The starting design is a nanobody that sits against a largely helical face of its target, a YdhG-like domain-containing protein from Roseobacteraceae. Every structure and outcome here comes from prediction, and none has been measured.

Target sequence: MEHAPAPLLALIAKWSGPAQQGLWACRAIFHDVAGAAGIGDLDESLKWGQPSWRPIKLRTGSTLRVSWDSGDPDHLPLFVDCKTDLASRMRSLYPDLPQNDGRRCLAVDLTQPLPEQAIAHLAQMTFCYHLKTASVG

Starting nanobody: EVQLVESGGGLVQPGGSLRLSCAASGFPSYIYHMSWVRQAPGKGLEWVATIMPFEGERDYVDSVKGRFTISRDNAKKSLYLQMNSLRAEDTAVYYCARGNQLSGEIEYRGQGTLVTVSS

Here is the predicted structure of the unmutated complex.
Amino acid sequence: MEHAPAPLLALIAKWSGPAQQGLWACRAIFHDVAGAAGIGDLDESLKWGQPSWRPIKLRTGSTLRVSWDSGDPDHLPLFVDCKTDLASRMRSLYPDLPQNDGRRCLAVDLTQPLPEQAIAHLAQMTFCYHLKTASVG
Amino acid sequence: EVQLVESGGGLVQPGGSLRLSCAASGFPSYIYHMSWVRQAPGKGLEWVATIMPFEGERDYVDSVKGRFTISRDNAKKSLYLQMNSLRAEDTAVYYCARGNQLSGEIEYRGQGTLVTVSS
Repeated sequence: MEHAPAPLLALIAKWSGPAQQGLWACRAIFHDVAGAAGIGDLDESLKWGQPSWRPIKLRTGSTLRVSWDSGDPDHLPLFVDCKTDLASRMRSLYPDLPQNDGRRCLAVDLTQPLPEQAIAHLAQMTFCYHLKTASVG
Repeated sequence: EVQLVESGGGLVQPGGSLRLSCAASGFPSYIYHMSWVRQAPGKGLEWVATIMPFEGERDYVDSVKGRFTISRDNAKKSLYLQMNSLRAEDTAVYYCARGNQLSGEIEYRGQGTLVTVSS
């Protein structure tokens, strides 16, 4: 949560304790993945009122969004651009993860340990989506 | 703090096998290229094998292809090197390494584990 934009902090403060912890864990993973991939910094903002991350460097990757709603408090949906194949690739790579619609949404179950490897893998594929490297997808 | 701790070295006869382990802590090793490198007595470092992030394409120096297998267990945060059909020229200190992602140079390695292949 350090150095997060003020609008992001204000929004997340309204979420349940588990959702806040889940969001901050995802955010830490997203930054670790960007660093490991060598793609530079992520733009952190709100899109349609939802936390959003994408590479600052143009033509590097796609956008990853995270949301939460008190009407479904046990899930933390992760959204990718529906024009990509990211959600369908994740369904193939992680068939044991429920709540992946194969199009744009993979929802994390906040009542279970976070699937950190799957979250990291999705982040890597998303943030590197426009790069030509076999090693990062 | 980044820590890499190798183990599993020892004395083995030519043709024998050893499995080296590397415990990685302080960073999420599965998102990095991870490597084994080795240093024979009186020589410089030689790259041995690399495993790519996540699904893990693997690459090996020609002299060990077909004999060595790099792998990882993400649940145990561990990297492995299975060494079969060992030869005297495999005698070296073996290091688990994380490279600089931008330059490809080794940024971190452990203390090493000695493998001696001798009758």

In the binder's CDR1 loop, Tyr30 rests on target Gln117, Ile31 meets target Asp32, Val33 and Ala36, and Tyr32 also reaches Ala36. In CDR2, Met52 touches target Ser135, and Phe54 lies across target Ala120, His121 and Gln124. Framework Asn74 hydrogen-bonds to target Gln117, and Leu102 of CDR3 sits against target Gly38. Each chain is numbered sequentially. All substitutions are in the binder, and each candidate is compared with the parent sequence, the best design so far.

What does p.Tyr30Phe do, given that the tyrosine leans on target Gln117? Predicted affinity rises, and the substitution is kept. Phe30 contacts target Ala120, so losing the hydroxyl may let the side chain settle against this small nonpolar residue.

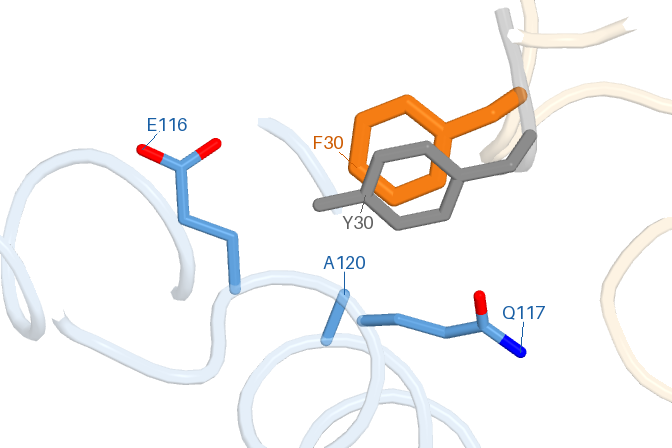
The p.Tyr30Phe site, with the old side chain gray, the new one orange, and target Glu116, Gln117 and Ala120 blue. The close-ups each come from a single predicted structure, whose polar contacts are dashed; the discussion ignores those that don't recur across predictions.

Binder Pro28 only grazes target Asp32, so how does p.Pro28Arg fare? It outperforms in silico and joins the parent sequence. Arg28 lies along target Ile29 and forms salt bridges with Asp32 and Glu116. Its length and positive charge probably suit these acidic helix residues.

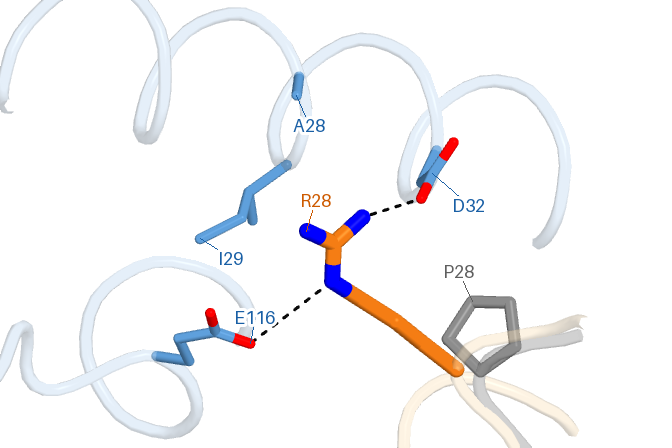
The p.Pro28Arg substitution beside target Ala28, Ile29, Asp32 and Glu116.

What follows from p.Phe54Tyr, where the ring covers target Ala120, His121 and Gln124? Predicted affinity holds about level, and Phe54 stays. Tyrosine meets the same residues, and its hydroxyl apparently adds little and costs little.

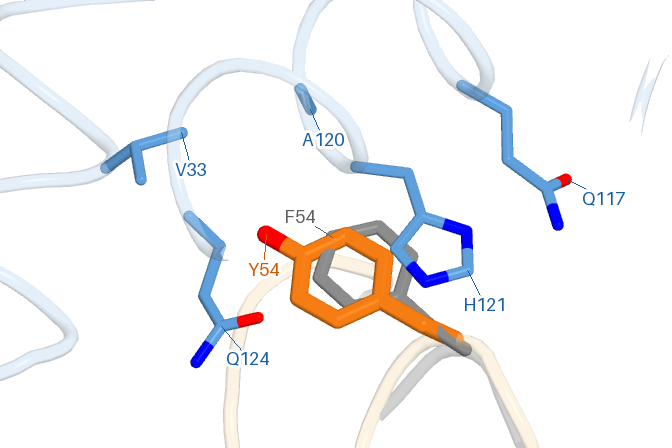
A view of p.Phe54Tyr with target Ala120, His121 and Gln124.

How does p.Arg28Asn compare, replacing the side chain that bridges target Asp32 and Glu116? It is computed to be strongly unfavorable, so Arg28 remains. The candidate cannot be placed reliably on the target. A short, neutral amide presumably lacks both the reach and the charge those bridges need.

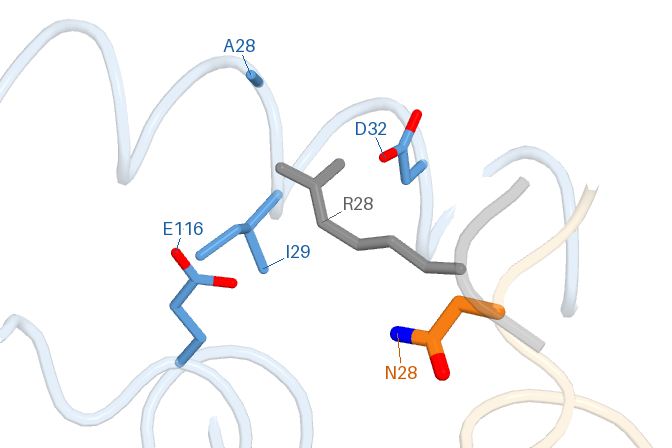
Target Ile29, Asp32 and Glu116 around p.Arg28Asn.

And what of p.Arg28Asp, facing the same acidic pair? Predicted affinity falls steeply, and the candidate is set aside. No dependable binding arrangement emerges, but a carboxylate here would be expected to repel the target's acids.

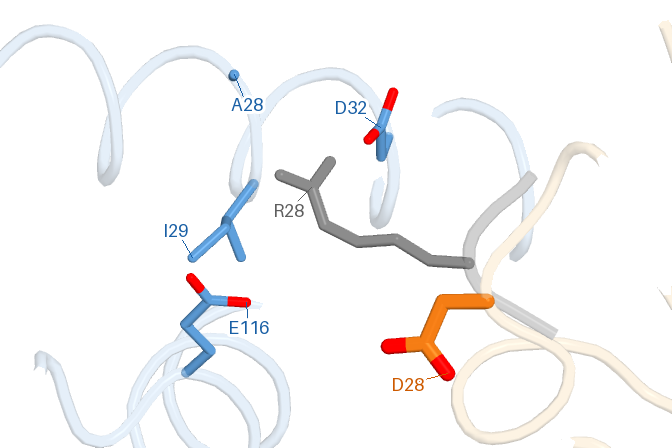
Target Ile29, Asp32 and Glu116 around p.Arg28Asp.

What happens when p.Phe54Arg replaces the ring lying on target Ala120, His121 and Gln124? The candidate underperforms badly in silico and is dropped. Its placement is uncertain, though a flexible, charged chain seems a poor stand-in for a flat hydrophobic face.

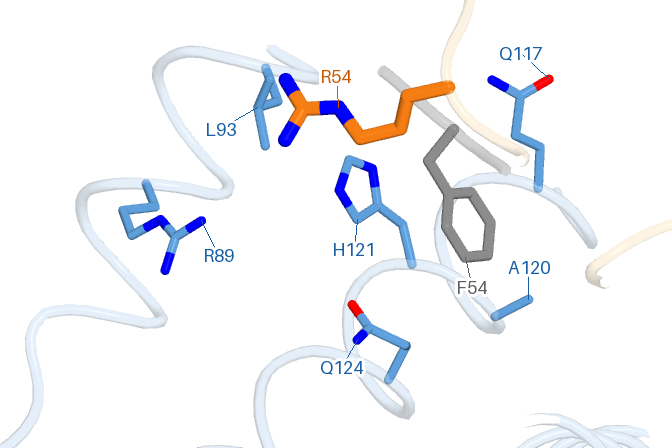
The p.Phe54Arg variant laid onto the earlier design's pose, with target Arg89, Leu93, Ala120, His121 and Gln124.

In CDR3, Asn100 makes only faint contact with target Gly38, so what comes of p.Asn100Ile? The substitution is computed to be favorable and is carried forward. Ile100 brushes target Gly35, Ala36, Ala37 and Gly38, where a helix runs into a loop. A moderately sized hydrophobic group may suit these small residues, although such light contacts make the explanation tentative.

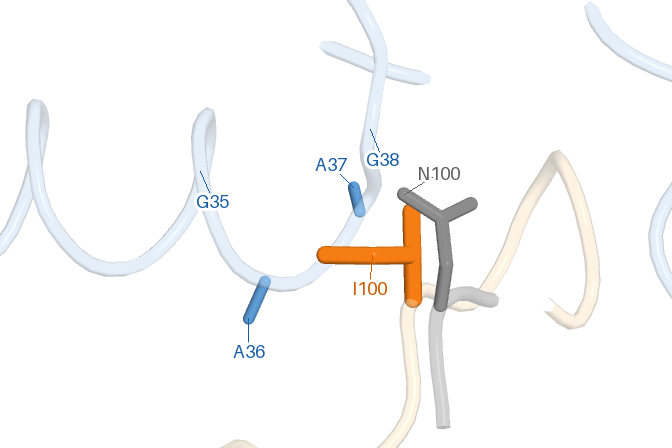
The p.Asn100Ile substitution next to target Gly35, Ala36, Ala37 and Gly38.

What is the effect of p.Phe54Asn, where phenylalanine spans target Ala120, His121 and Gln124? Predicted affinity falls sharply, and the parent sequence stands. Asn54 keeps only the His121 contact, probably being too small and polar to cover the patch.

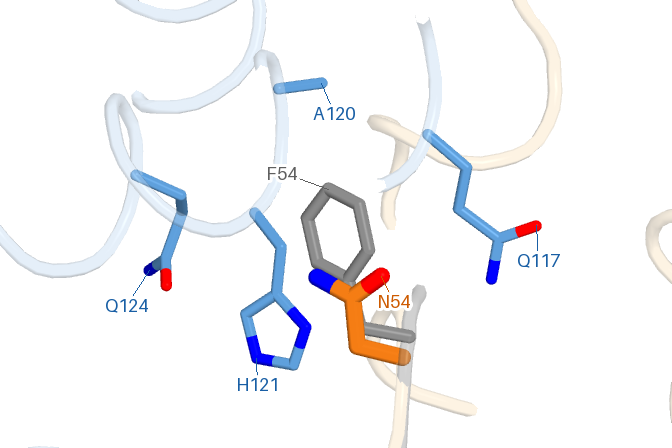
A view of p.Phe54Asn with target Gln117, Ala120, His121 and Gln124.

How does p.Phe54Gln do, exchanging the ring on that same patch for a longer amide? It is computed to be highly unfavorable and is not kept. The prediction settles on no trustworthy pose, which suggests that length cannot make up for the ring.

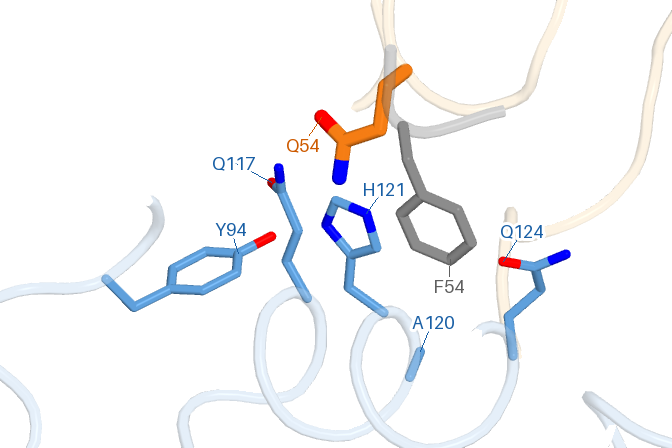
The p.Phe54Gln variant laid onto the earlier design's pose, with target Tyr94, Ala120, His121 and Gln124.

Binder Phe30 now touches target Glu116, Gln117 and Ala120, so what does p.Phe30Met change? The two perform about equally in silico, and Phe30 is retained. Met30 contacts Glu116 and Gln117 but not Ala120. Neither a ring nor that alanine contact appears essential, so nonpolar character may be what counts here.

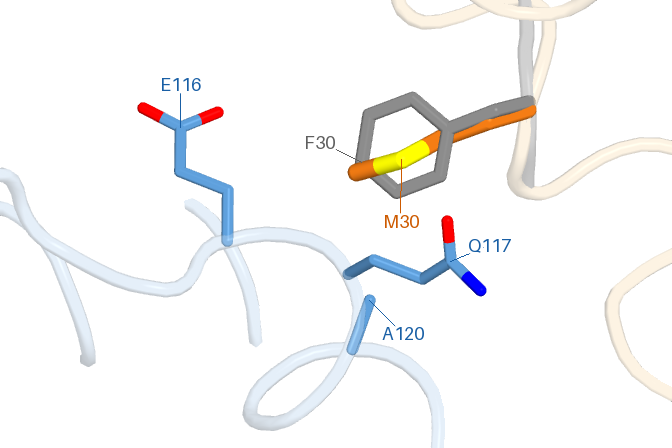
Target Glu116, Gln117 and Ala120 beside p.Phe30Met.

Binder Gln101 rests against target Ala37 and shares a backbone-to-backbone hydrogen bond with Ala36. What does p.Gln101Ala do? Predicted affinity is essentially unchanged, and Gln101 stays. Alanine preserves both interactions, while binder Leu102 gains contacts with target Ile39 and Leu131. The backbone seems to matter more here than the glutamine side chain.

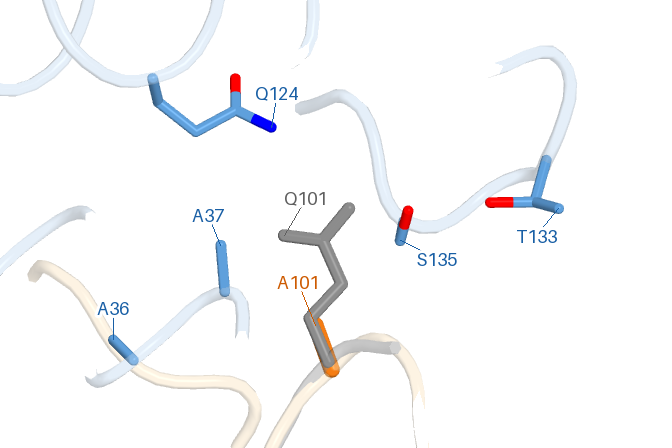
The p.Gln101Ala site with target Ala36, Ala37 and Gln124.

What if p.Phe54His puts a different ring where phenylalanine meets target Ala120, His121 and Gln124? The candidate underperforms by a wide margin in silico and is discarded. His54 reaches the same residues, although binder Phe30 loses touch with target Ala120. The smaller, more polar imidazole may cover this surface less effectively.

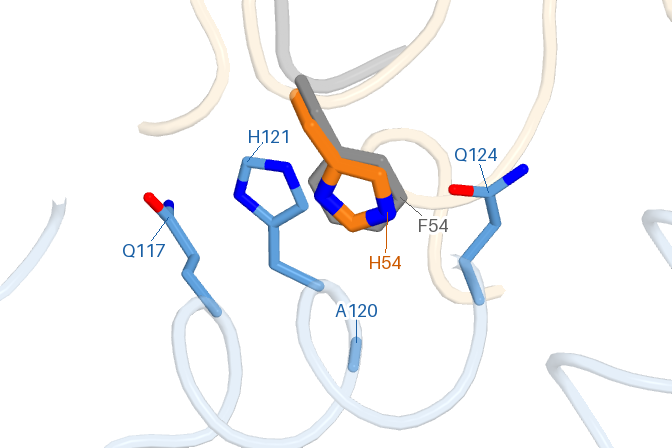
Target Gln117, Ala120, His121 and Gln124 around p.Phe54His.

How does p.Phe54Leu fare, trading the ring on that helical patch for a branched hydrocarbon? Predicted affinity falls a long way, so Phe54 remains. Leu54 still touches target Ala120, His121 and Gln124, and the contacts alone do not explain the loss. Since tyrosine is tolerated, a flat, six-membered aromatic ring seems to matter beyond simple hydrophobicity.

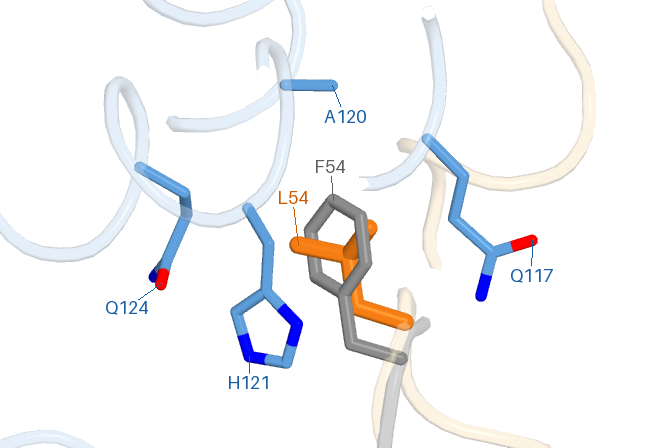
A view of p.Phe54Leu with target Gln117, Ala120, His121 and Gln124.

Binder Ile100 skims the target from Gly35 to Gly38, so what follows from p.Ile100Trp? It is computed to be unfavorable, and isoleucine is kept. Trp100 finds no consistent partner and the nanobody shifts. Binder Gln101 loses its backbone hydrogen bond to target Ala36 and its contact with Ala37, and binder Leu102 loses its backbone bond to Ala37. The indole is probably too bulky for the loop to stay seated.

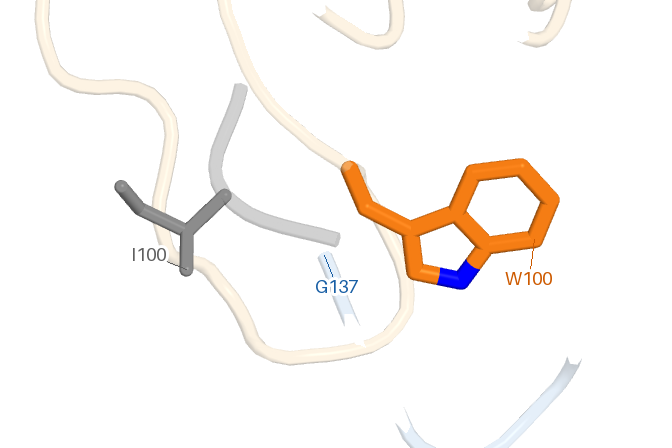
The p.Ile100Trp site with target Gly137, the old binder laid onto the new pose.

What does p.Gly99Val bring, where glycine scarcely reaches target Ala36? The candidate outperforms in silico and becomes the parent sequence. Val99 likewise only grazes Ala36, so contacts do not account for the gain. One possibility is that valine restricts the flexibility of CDR3.

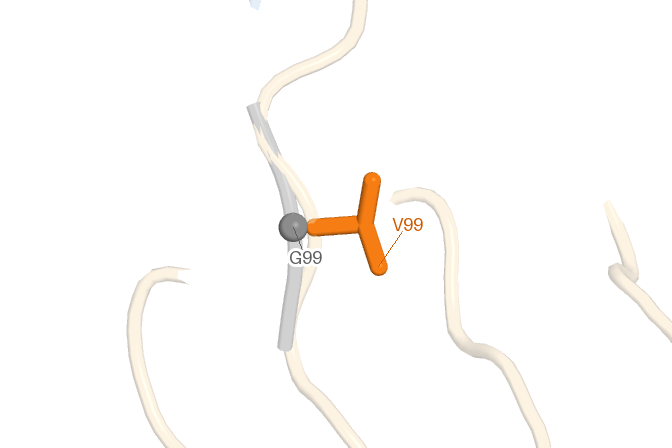
A close-up of p.Gly99Val, with no target residue near enough to be drawn.

Binder Gln101 now hydrogen-bonds to target Gln124, besides its backbone bond to Ala36 and contact with Ala37. How does p.Gln101Tyr compare? Predicted affinity falls heavily, and Gln101 is retained. The pose moves, and Tyr101 keeps the Ala37 contact without the hydrogen bonds. Because alanine is tolerated, the likelier cause is a large ring disturbing the backbone pairing.

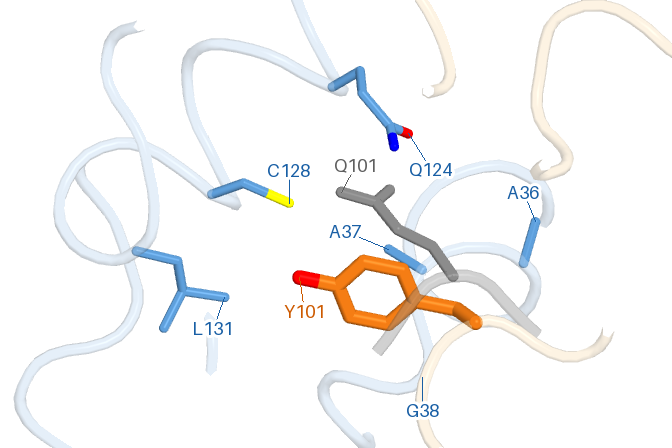
The p.Gln101Tyr site among target Ala36, Ala37, Gly38, Gln124, Cys128 and Leu131.

The best design overall carries p.Tyr30Phe, p.Pro28Arg, p.Asn100Ile and p.Gly99Val. It far outperforms the starting design in silico, and its interface is predicted with confidence.

Final nanobody: EVQLVESGGGLVQPGGSLRLSCAASGFRSFIYHMSWVRQAPGKGLEWVATIMPFEGERDYVDSVKGRFTISRDNAKKSLYLQMNSLRAEDTAVYYCARVIQLSGEIEYRGQGTLVTVSS

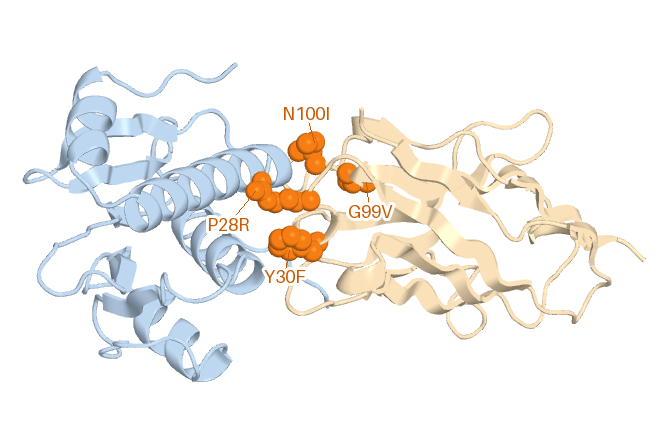
The whole final complex, with the target pale blue, the binder pale orange and the side chains that differ from the start as orange spheres.

Against this target, the predictions favor a long, positive side chain at binder position 28, where arginine pairs with target Asp32 and Glu116. They favor phenylalanine or tyrosine at binder position 54, over target Ala120, His121 and Gln124, and a nonpolar residue such as phenylalanine or methionine at position 30. Binder Ile31, Tyr32 and Glu55 add modelled contacts, though no candidate tests them.

In CDR3, the predictions favor valine at 99, isoleucine at 100 and glutamine or alanine at 101, with the backbone of binder residues 101 and 102 hydrogen-bonded to target Ala36 and Ala37. They argue against short neutral or acidic residues at 28, against trading the six-membered ring at 54 for a polar, charged or aliphatic group, and against bulky aromatics at 100 or 101, which appear to pull that backbone out of place.